Fitting a nanobody to a Comamonadaceae cupin

The chemical problem at this site on a Comamonadaceae cupin was how to cover a mixed surface. Its strands and loops placed leucine and isoleucine among serine, threonine, alanine and glycine, so a binder had to bury nonpolar side chains without stranding the polar groups between them. All structures and binding effects described here were computed, and none was measured.

Target sequence: MTATRIVHHFGAHTYIKETHIDAGTILPKHKHSFDHLSVLVSGSVLLTVDDESRAITGYTTLKIEAGKAHTVSALTDVIWLCIHATEETDPEKVDHVLIKEH

Starting nanobody: EVQLVESGGGLVQAGGSLRLSCVASGIGANVDSMAWYRQPPGNERDWVATIYDDIIDYADSVKGRFTVSRDNAKNTLYLQMNSLEPEDTATYYCWDYIKQIWGQGTLVTVSS

Residues are numbered sequentially along each chain, without an antibody numbering scheme. In the starting model, the binder's framework residues Y37 and W47 lay against the target loop around G24, while its W95 and W102 covered target I26. The CDR2 and CDR3 loops met target L46 and L75. Each trial mutated the best design so far, called the parent.

Trial 1. The binder bearing Y52F in CDR2 and Q100K in CDR3 was predicted to engage the target more tightly than the parent. F52 kept the tyrosine's contacts with target L46, A55 and L75, and shedding a hydroxyl plausibly suited those nonpolar neighbours. Q100 had grazed target T71, and the longer lysine also brushed L46 and T48. Neither mutation could be credited alone, and both were carried forward.

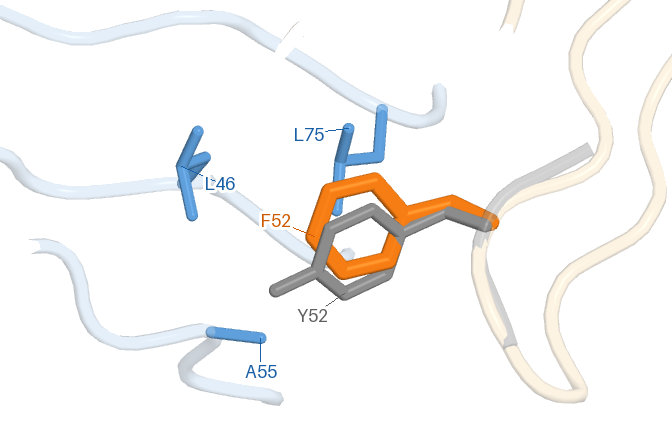
Y52F beside target L46, A55 and L75, with the old side chain gray, the new one orange and target residues blue. Only one of the repeated predictions is pictured each time, with dashes for its possible hydrogen bonds; some don't hold up in repeat predictions, and the text doesn't count them.

Trial 2. Combining M34L in CDR1 with D57N in CDR2 looked like a large step backward in predicted binding. Binder M34 had made no steady target contact, while D57 had rested against target T76. The variant could not be placed reliably on the target, and the old contacts did not explain why such conservative changes cost so much.

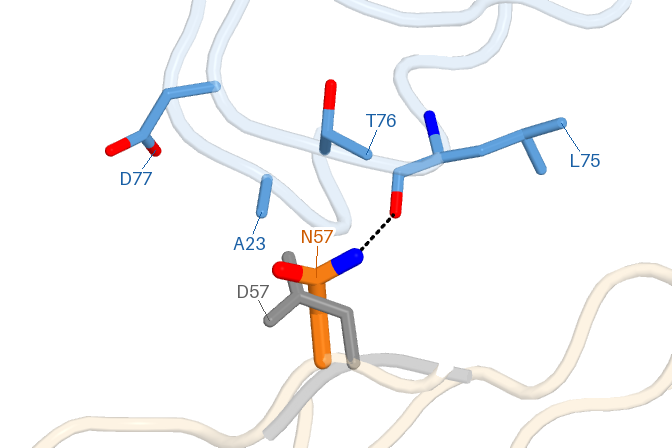
D57N near target A23, L75, T76 and D77.

Trial 3. With I55T in CDR2 and Y97F in CDR3, computed binding fell far short of the parent's. Binder I55 had lightly touched target S44, L75 and T76, and Y97 had leaned on S73 and L75. No dependable complex emerged. Making position 55 smaller and more polar might have weakened its fit beside L75, but the loss of the tyrosine hydroxyl was also a suspect.

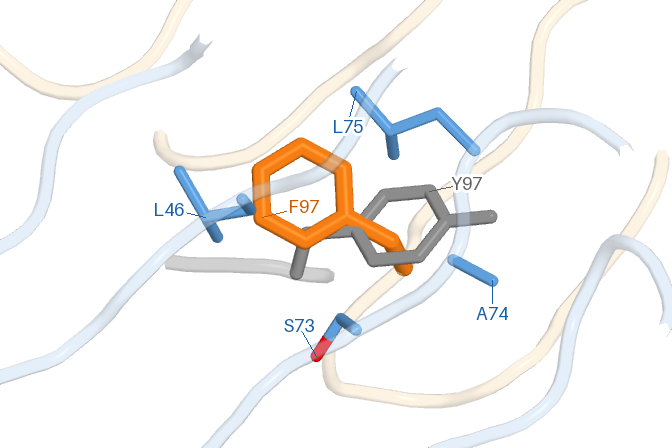
Y97F beside target L46, S73, A74 and L75.

Trial 4. In terms of predicted binding, I55T with D57S was a major retreat from the parent. Both mutations put small hydroxyl-bearing side chains where CDR2 had met target L75 and T76, and the binding geometry became uncertain. I55T had now featured in two heavy losses, which cast suspicion on it without isolating it.

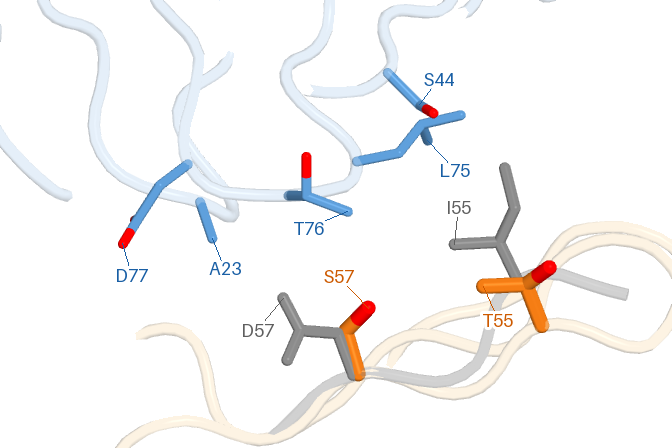
D57S and I55T near target S44, L75, T76 and D77.

Trial 5. The variant carrying F52K and, in CDR3, I98W was expected to bind far worse. Binder F52 and I98 had both touched target L46. One mutation brought a charge toward that leucine and the other added a bulky ring system. Either might have been hard to accommodate, but there was no trustworthy model in which to check.

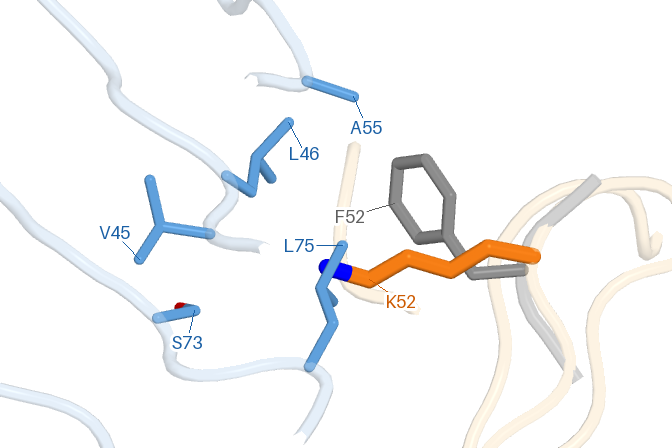
F52K beside target L46, A55 and L75.

Trial 6. The Y97L and K100D variant was predicted to associate much less readily than the parent. In CDR3, leucine replaced the ring that had lain against target S73 and L75, while aspartate shortened the side chain near T71 and reversed its charge. The binder found no convincing placement, perhaps because both side chains had lost reach.

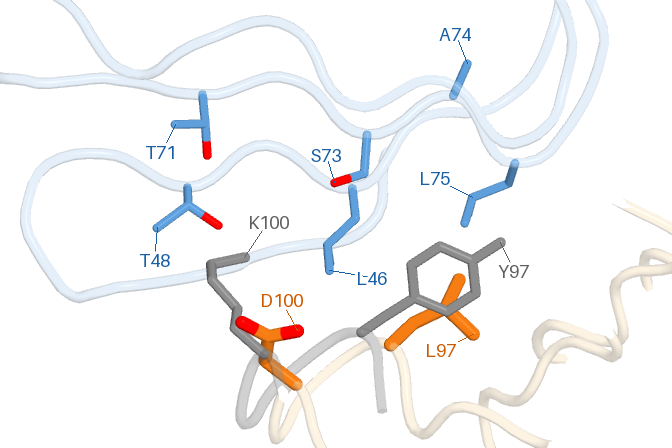
Y97L and K100D near target L46, T48, T71, S73 and L75.

Trial 7. The binder bearing F52N and I55H engaged the target far less tightly in the prediction, and its orientation was unresolved. Both CDR2 positions had offered hydrocarbon to target L75. Placing two polar side chains beside that leucine may have made it less favorable to bury.

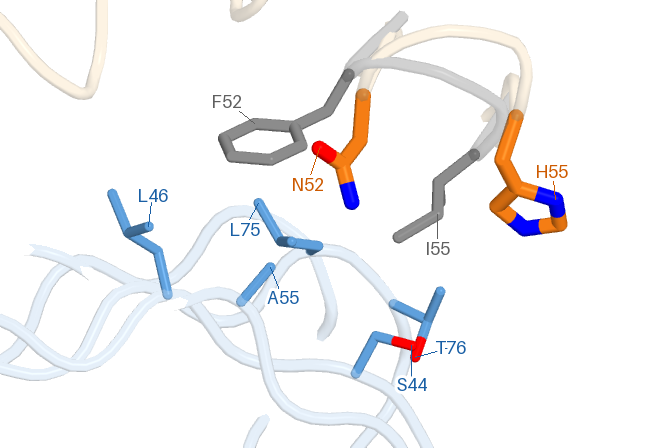
F52N and I55H near target S44, L46, A55 and L75.

Trial 8. Taken together, F52Y, D57N and Y97F looked like a severe setback for modelled binding. No credible complex was obtained, although the residues facing target L75, T76 and S73 had hardly changed shape. Tyrosine at binder position 52 had been compatible with the starting interface, so suspicion fell more on the other mutations or on the combination.

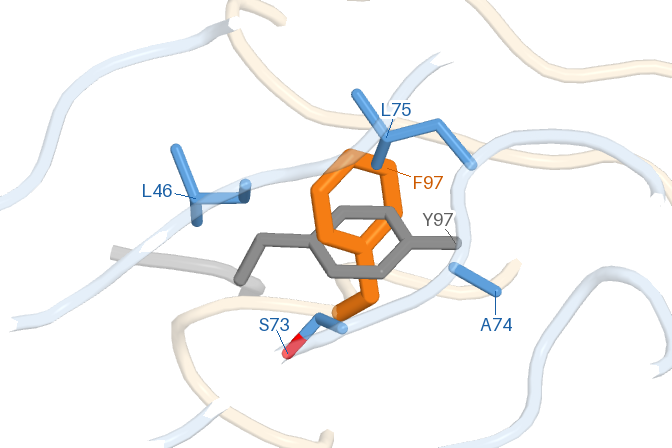
Y97F with target L46, S73, A74 and L75.

Trial 9. Predicted binding of the F52Y, D57R and Y97E variant greatly underperformed the parent's. Arginine reversed the charge next to target T76, and glutamate replaced the ring against S73 and L75. Burying a carboxylate beside leucine is usually costly, though without a reliable structure that remained only a possible cause.

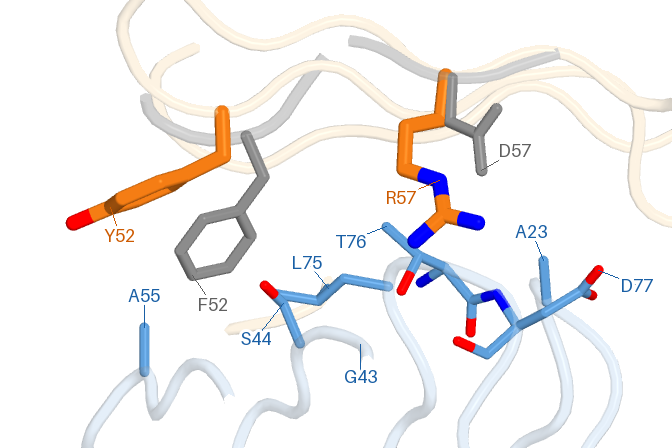
F52Y and D57R near target S44, A55, L75, T76 and D77.

Trial 10. For computed binding, F52L, D57L and Y97Q amounted to a large step backward. The binder gave up both rings that had flanked target L75 and gained a leucine near T76. Whatever nonpolar surface the leucines supplied was evidently not enough, and the complex was left poorly defined.

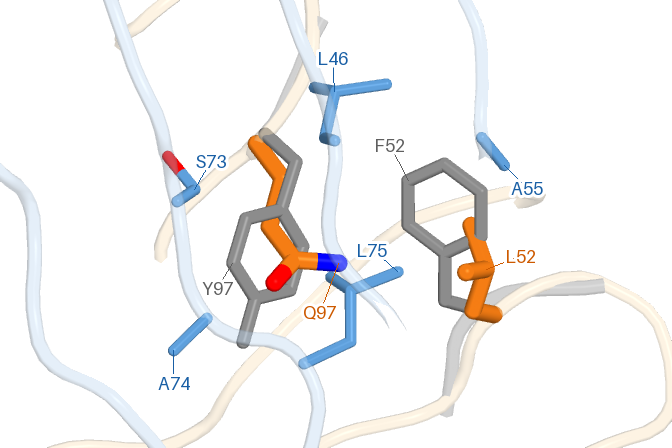
Y97Q and F52L beside target L46, A55, S73 and L75.

Trial 11. The D57I and Y97W variant was predicted to bind about as well as the parent. Binder I57 rested on target T76 as the aspartate had, so an acid was not essential there. W97 kept S73 and L75 and extended to G24 and I26. The wider coverage brought no net gain, possibly because I57 offset it, and neither mutation was kept.

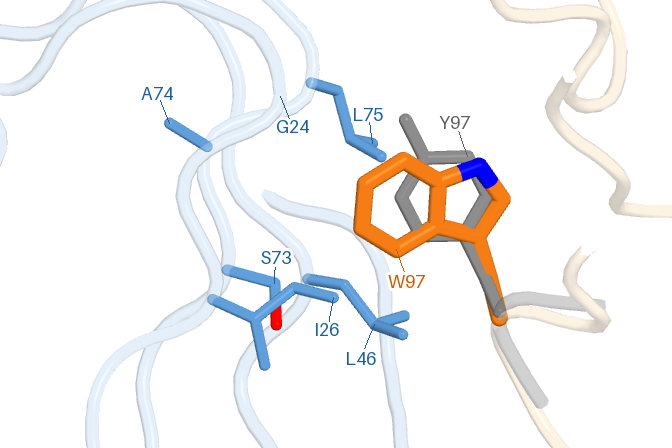
Y97W among target G24, I26, L46, S73 and L75.

Trial 12. The I55Y and D57N variant was expected to associate less readily than the parent. Both new side chains hydrogen-bonded to the backbone of target L75, and Y55 lay against L75 and T76, where isoleucine had made only glancing contact. Binder Y97 gained target L46, but binder Y37 lost its packing against G24. The larger residue may have shifted the binder, and the added hydrogen bonds did not make the pair worth keeping.

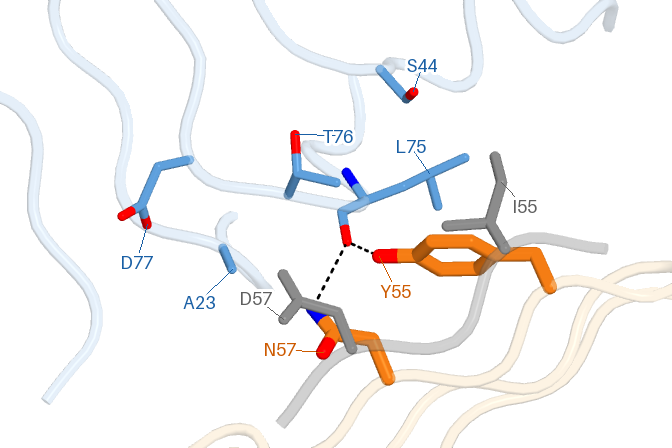
I55Y and D57N near target S44, L75, T76 and D77.

Trial 13. The binder bearing F52W and Y97F was predicted to hold the target much more weakly, with no well-defined binding mode. Tryptophan may have been too large for the space beside target L46, A55 and L75. However, every variant containing Y97F had fared badly, so the missing hydroxyl near target S73 was an equally reasonable explanation.

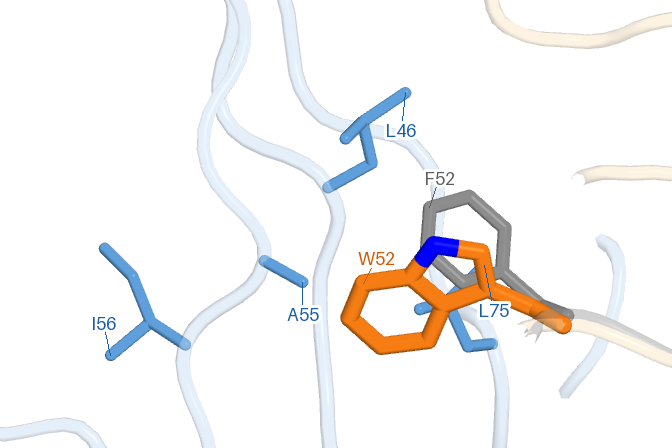
F52W beside target L46, A55, I56 and L75.

Trial 14. The I55V and Y97R mutant looked far worse in the calculation, which could not settle on a complex. Valine trimmed the binder's light contact around target S44 and L75, while arginine put a flexible cation where a ring had covered S73 and L75. The latter was the more drastic chemical change, but their effects could not be separated.

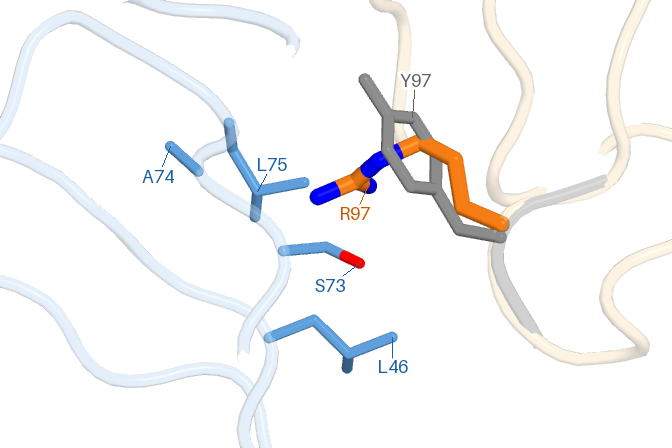
Y97R beside target L46, S73, A74 and L75.

Trial 15. With F52A, D57N and K100R, predicted binding outperformed the parent's. Binder A52 retained only target L75, giving up L46 and A55. N57 exchanged contact with T76 for a hydrogen bond to the L75 backbone. R100 lay against T71 and hydrogen-bonded to the backbone of L27, where lysine had only skimmed the surface.

Elsewhere, binder Y37 gained target I26, D53 gained A55 and Y97 gained L46, while I98 lost L46. Removing the ring at 52 may have let the binder settle differently. D57N had also appeared in three losing variants, so any benefit from it seemed to depend on its neighbours. All three mutations were carried forward.

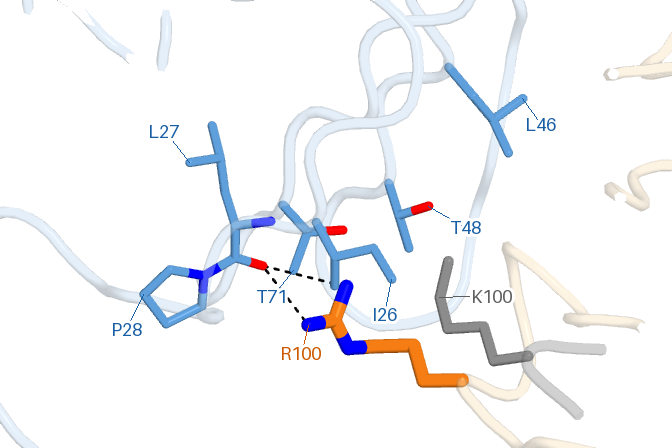
K100R near target I26, L27, P28 and T71.

Trial 16. In terms of predicted binding, D53K in CDR2 with Y97W was an improvement over the parent. Binder D53 had touched target A55, and lysine reached L46 as well, probably through the hydrocarbon part of its side chain. W97 kept the tyrosine's contacts with L46, S73 and L75 and added G24 and I26, bridging the target's strands and its loop. Since Y97W had been part of a neutral pair in trial 11, the gain could not be assigned to it alone. Both mutations were kept.

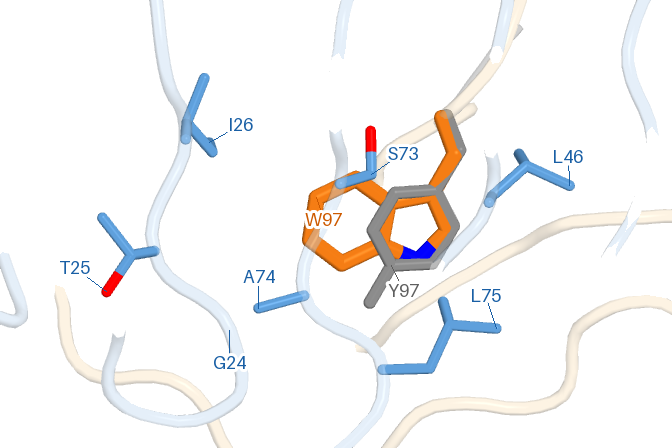
Y97W amid target G24, I26, L46, S73 and L75.

Trial 17. The variant with S33W in CDR1 and I55V was modelled to bind worse. Binder S33 had only brushed target L46, whereas tryptophan covered L46 and A55. Binder K53 lost those same contacts, suggesting that the ring had displaced it. V55 kept target L75 but no longer reached S44, and binder I98 lost target S53. The parent was retained.

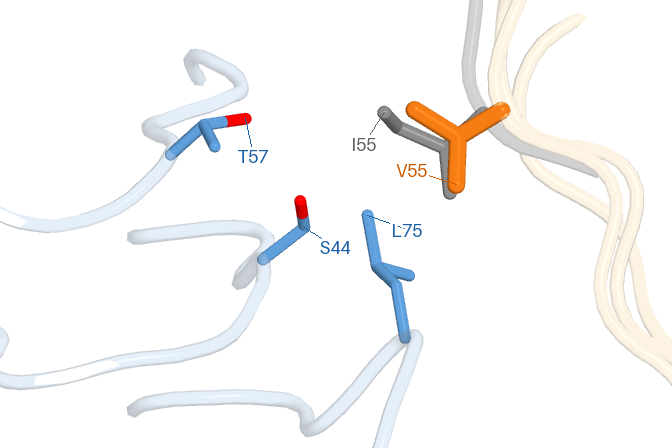
I55V near target S44, T57 and L75.

Trial 18. The S33D, N57R and I98M variant was predicted to associate less readily than the parent. Binder D33 pressed against target L46, a poor partner for a carboxylate. R57 rested on T76 but gave up the asparagine's hydrogen bond to L75. M98 kept target S53 and added L46, while binder I55 lost S44. The buried charge and missing hydrogen bond may have outweighed the added packing, and the mutations were discarded.

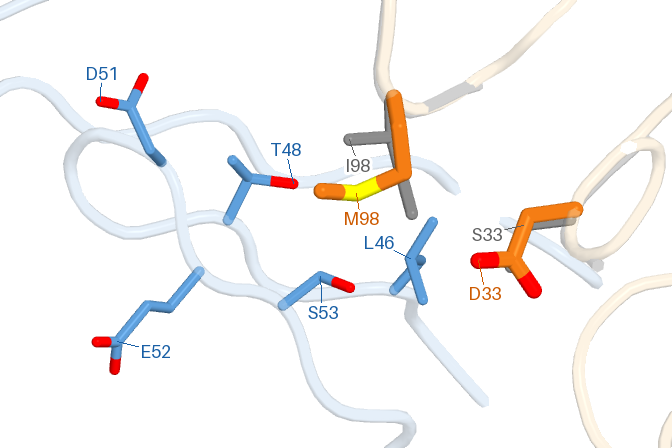
I98M and S33D near target L46, T48 and S53.

The best design was therefore the one from trial 16, which differed from the start by Y52A, D53K, D57N, Y97W and Q100R. It was predicted to bind far better than the starting nanobody, with a confidently modelled interface.

Final nanobody: EVQLVESGGGLVQAGGSLRLSCVASGIGANVDSMAWYRQPPGNERDWVATIAKDIINYADSVKGRFTVSRDNAKNTLYLQMNSLEPEDTATYYCWDWIKRIWGQGTLVTVSS

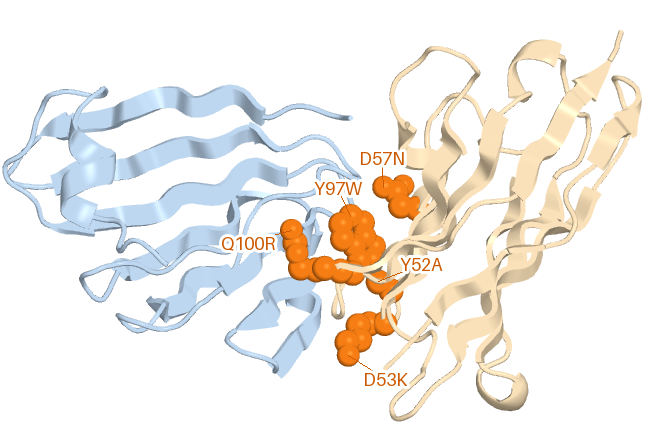
The final complex, with the target pale blue, the binder pale orange and side chains that differ from the start as orange spheres.

For this target, the predictions favored broad nonpolar coverage of I26, L46 and L75, bordered by hydrogen bonds to the backbone. Binder W97 spanned all three residues. Only tyrosine and tryptophan appeared at that position in well-defined complexes, suggesting a preference for an aromatic ring that also carries a hydrogen-bond donor. Binder Y37, W47, W95 and W102, never varied, covered the target loop from A23 to I26, with Y37 bonding to the G24 backbone.

In CDR2, the favored combination was a small alanine at 52, a long lysine at 53 lying across target L46 and A55, and isoleucine at 55 against S44 and L75. Binder N57 and R100 supplied donors to the backbones of target L75 and L27, and I98 rested on target S53.

The predictions argued against replacing I55, putting phenylalanine or a nonaromatic residue at 97, or crowding target L46 with bulk or an acid from binder position 33. Because every trial combined mutations, these preferences are best read as belonging to the set, and an extra contact was no guarantee of better predicted binding.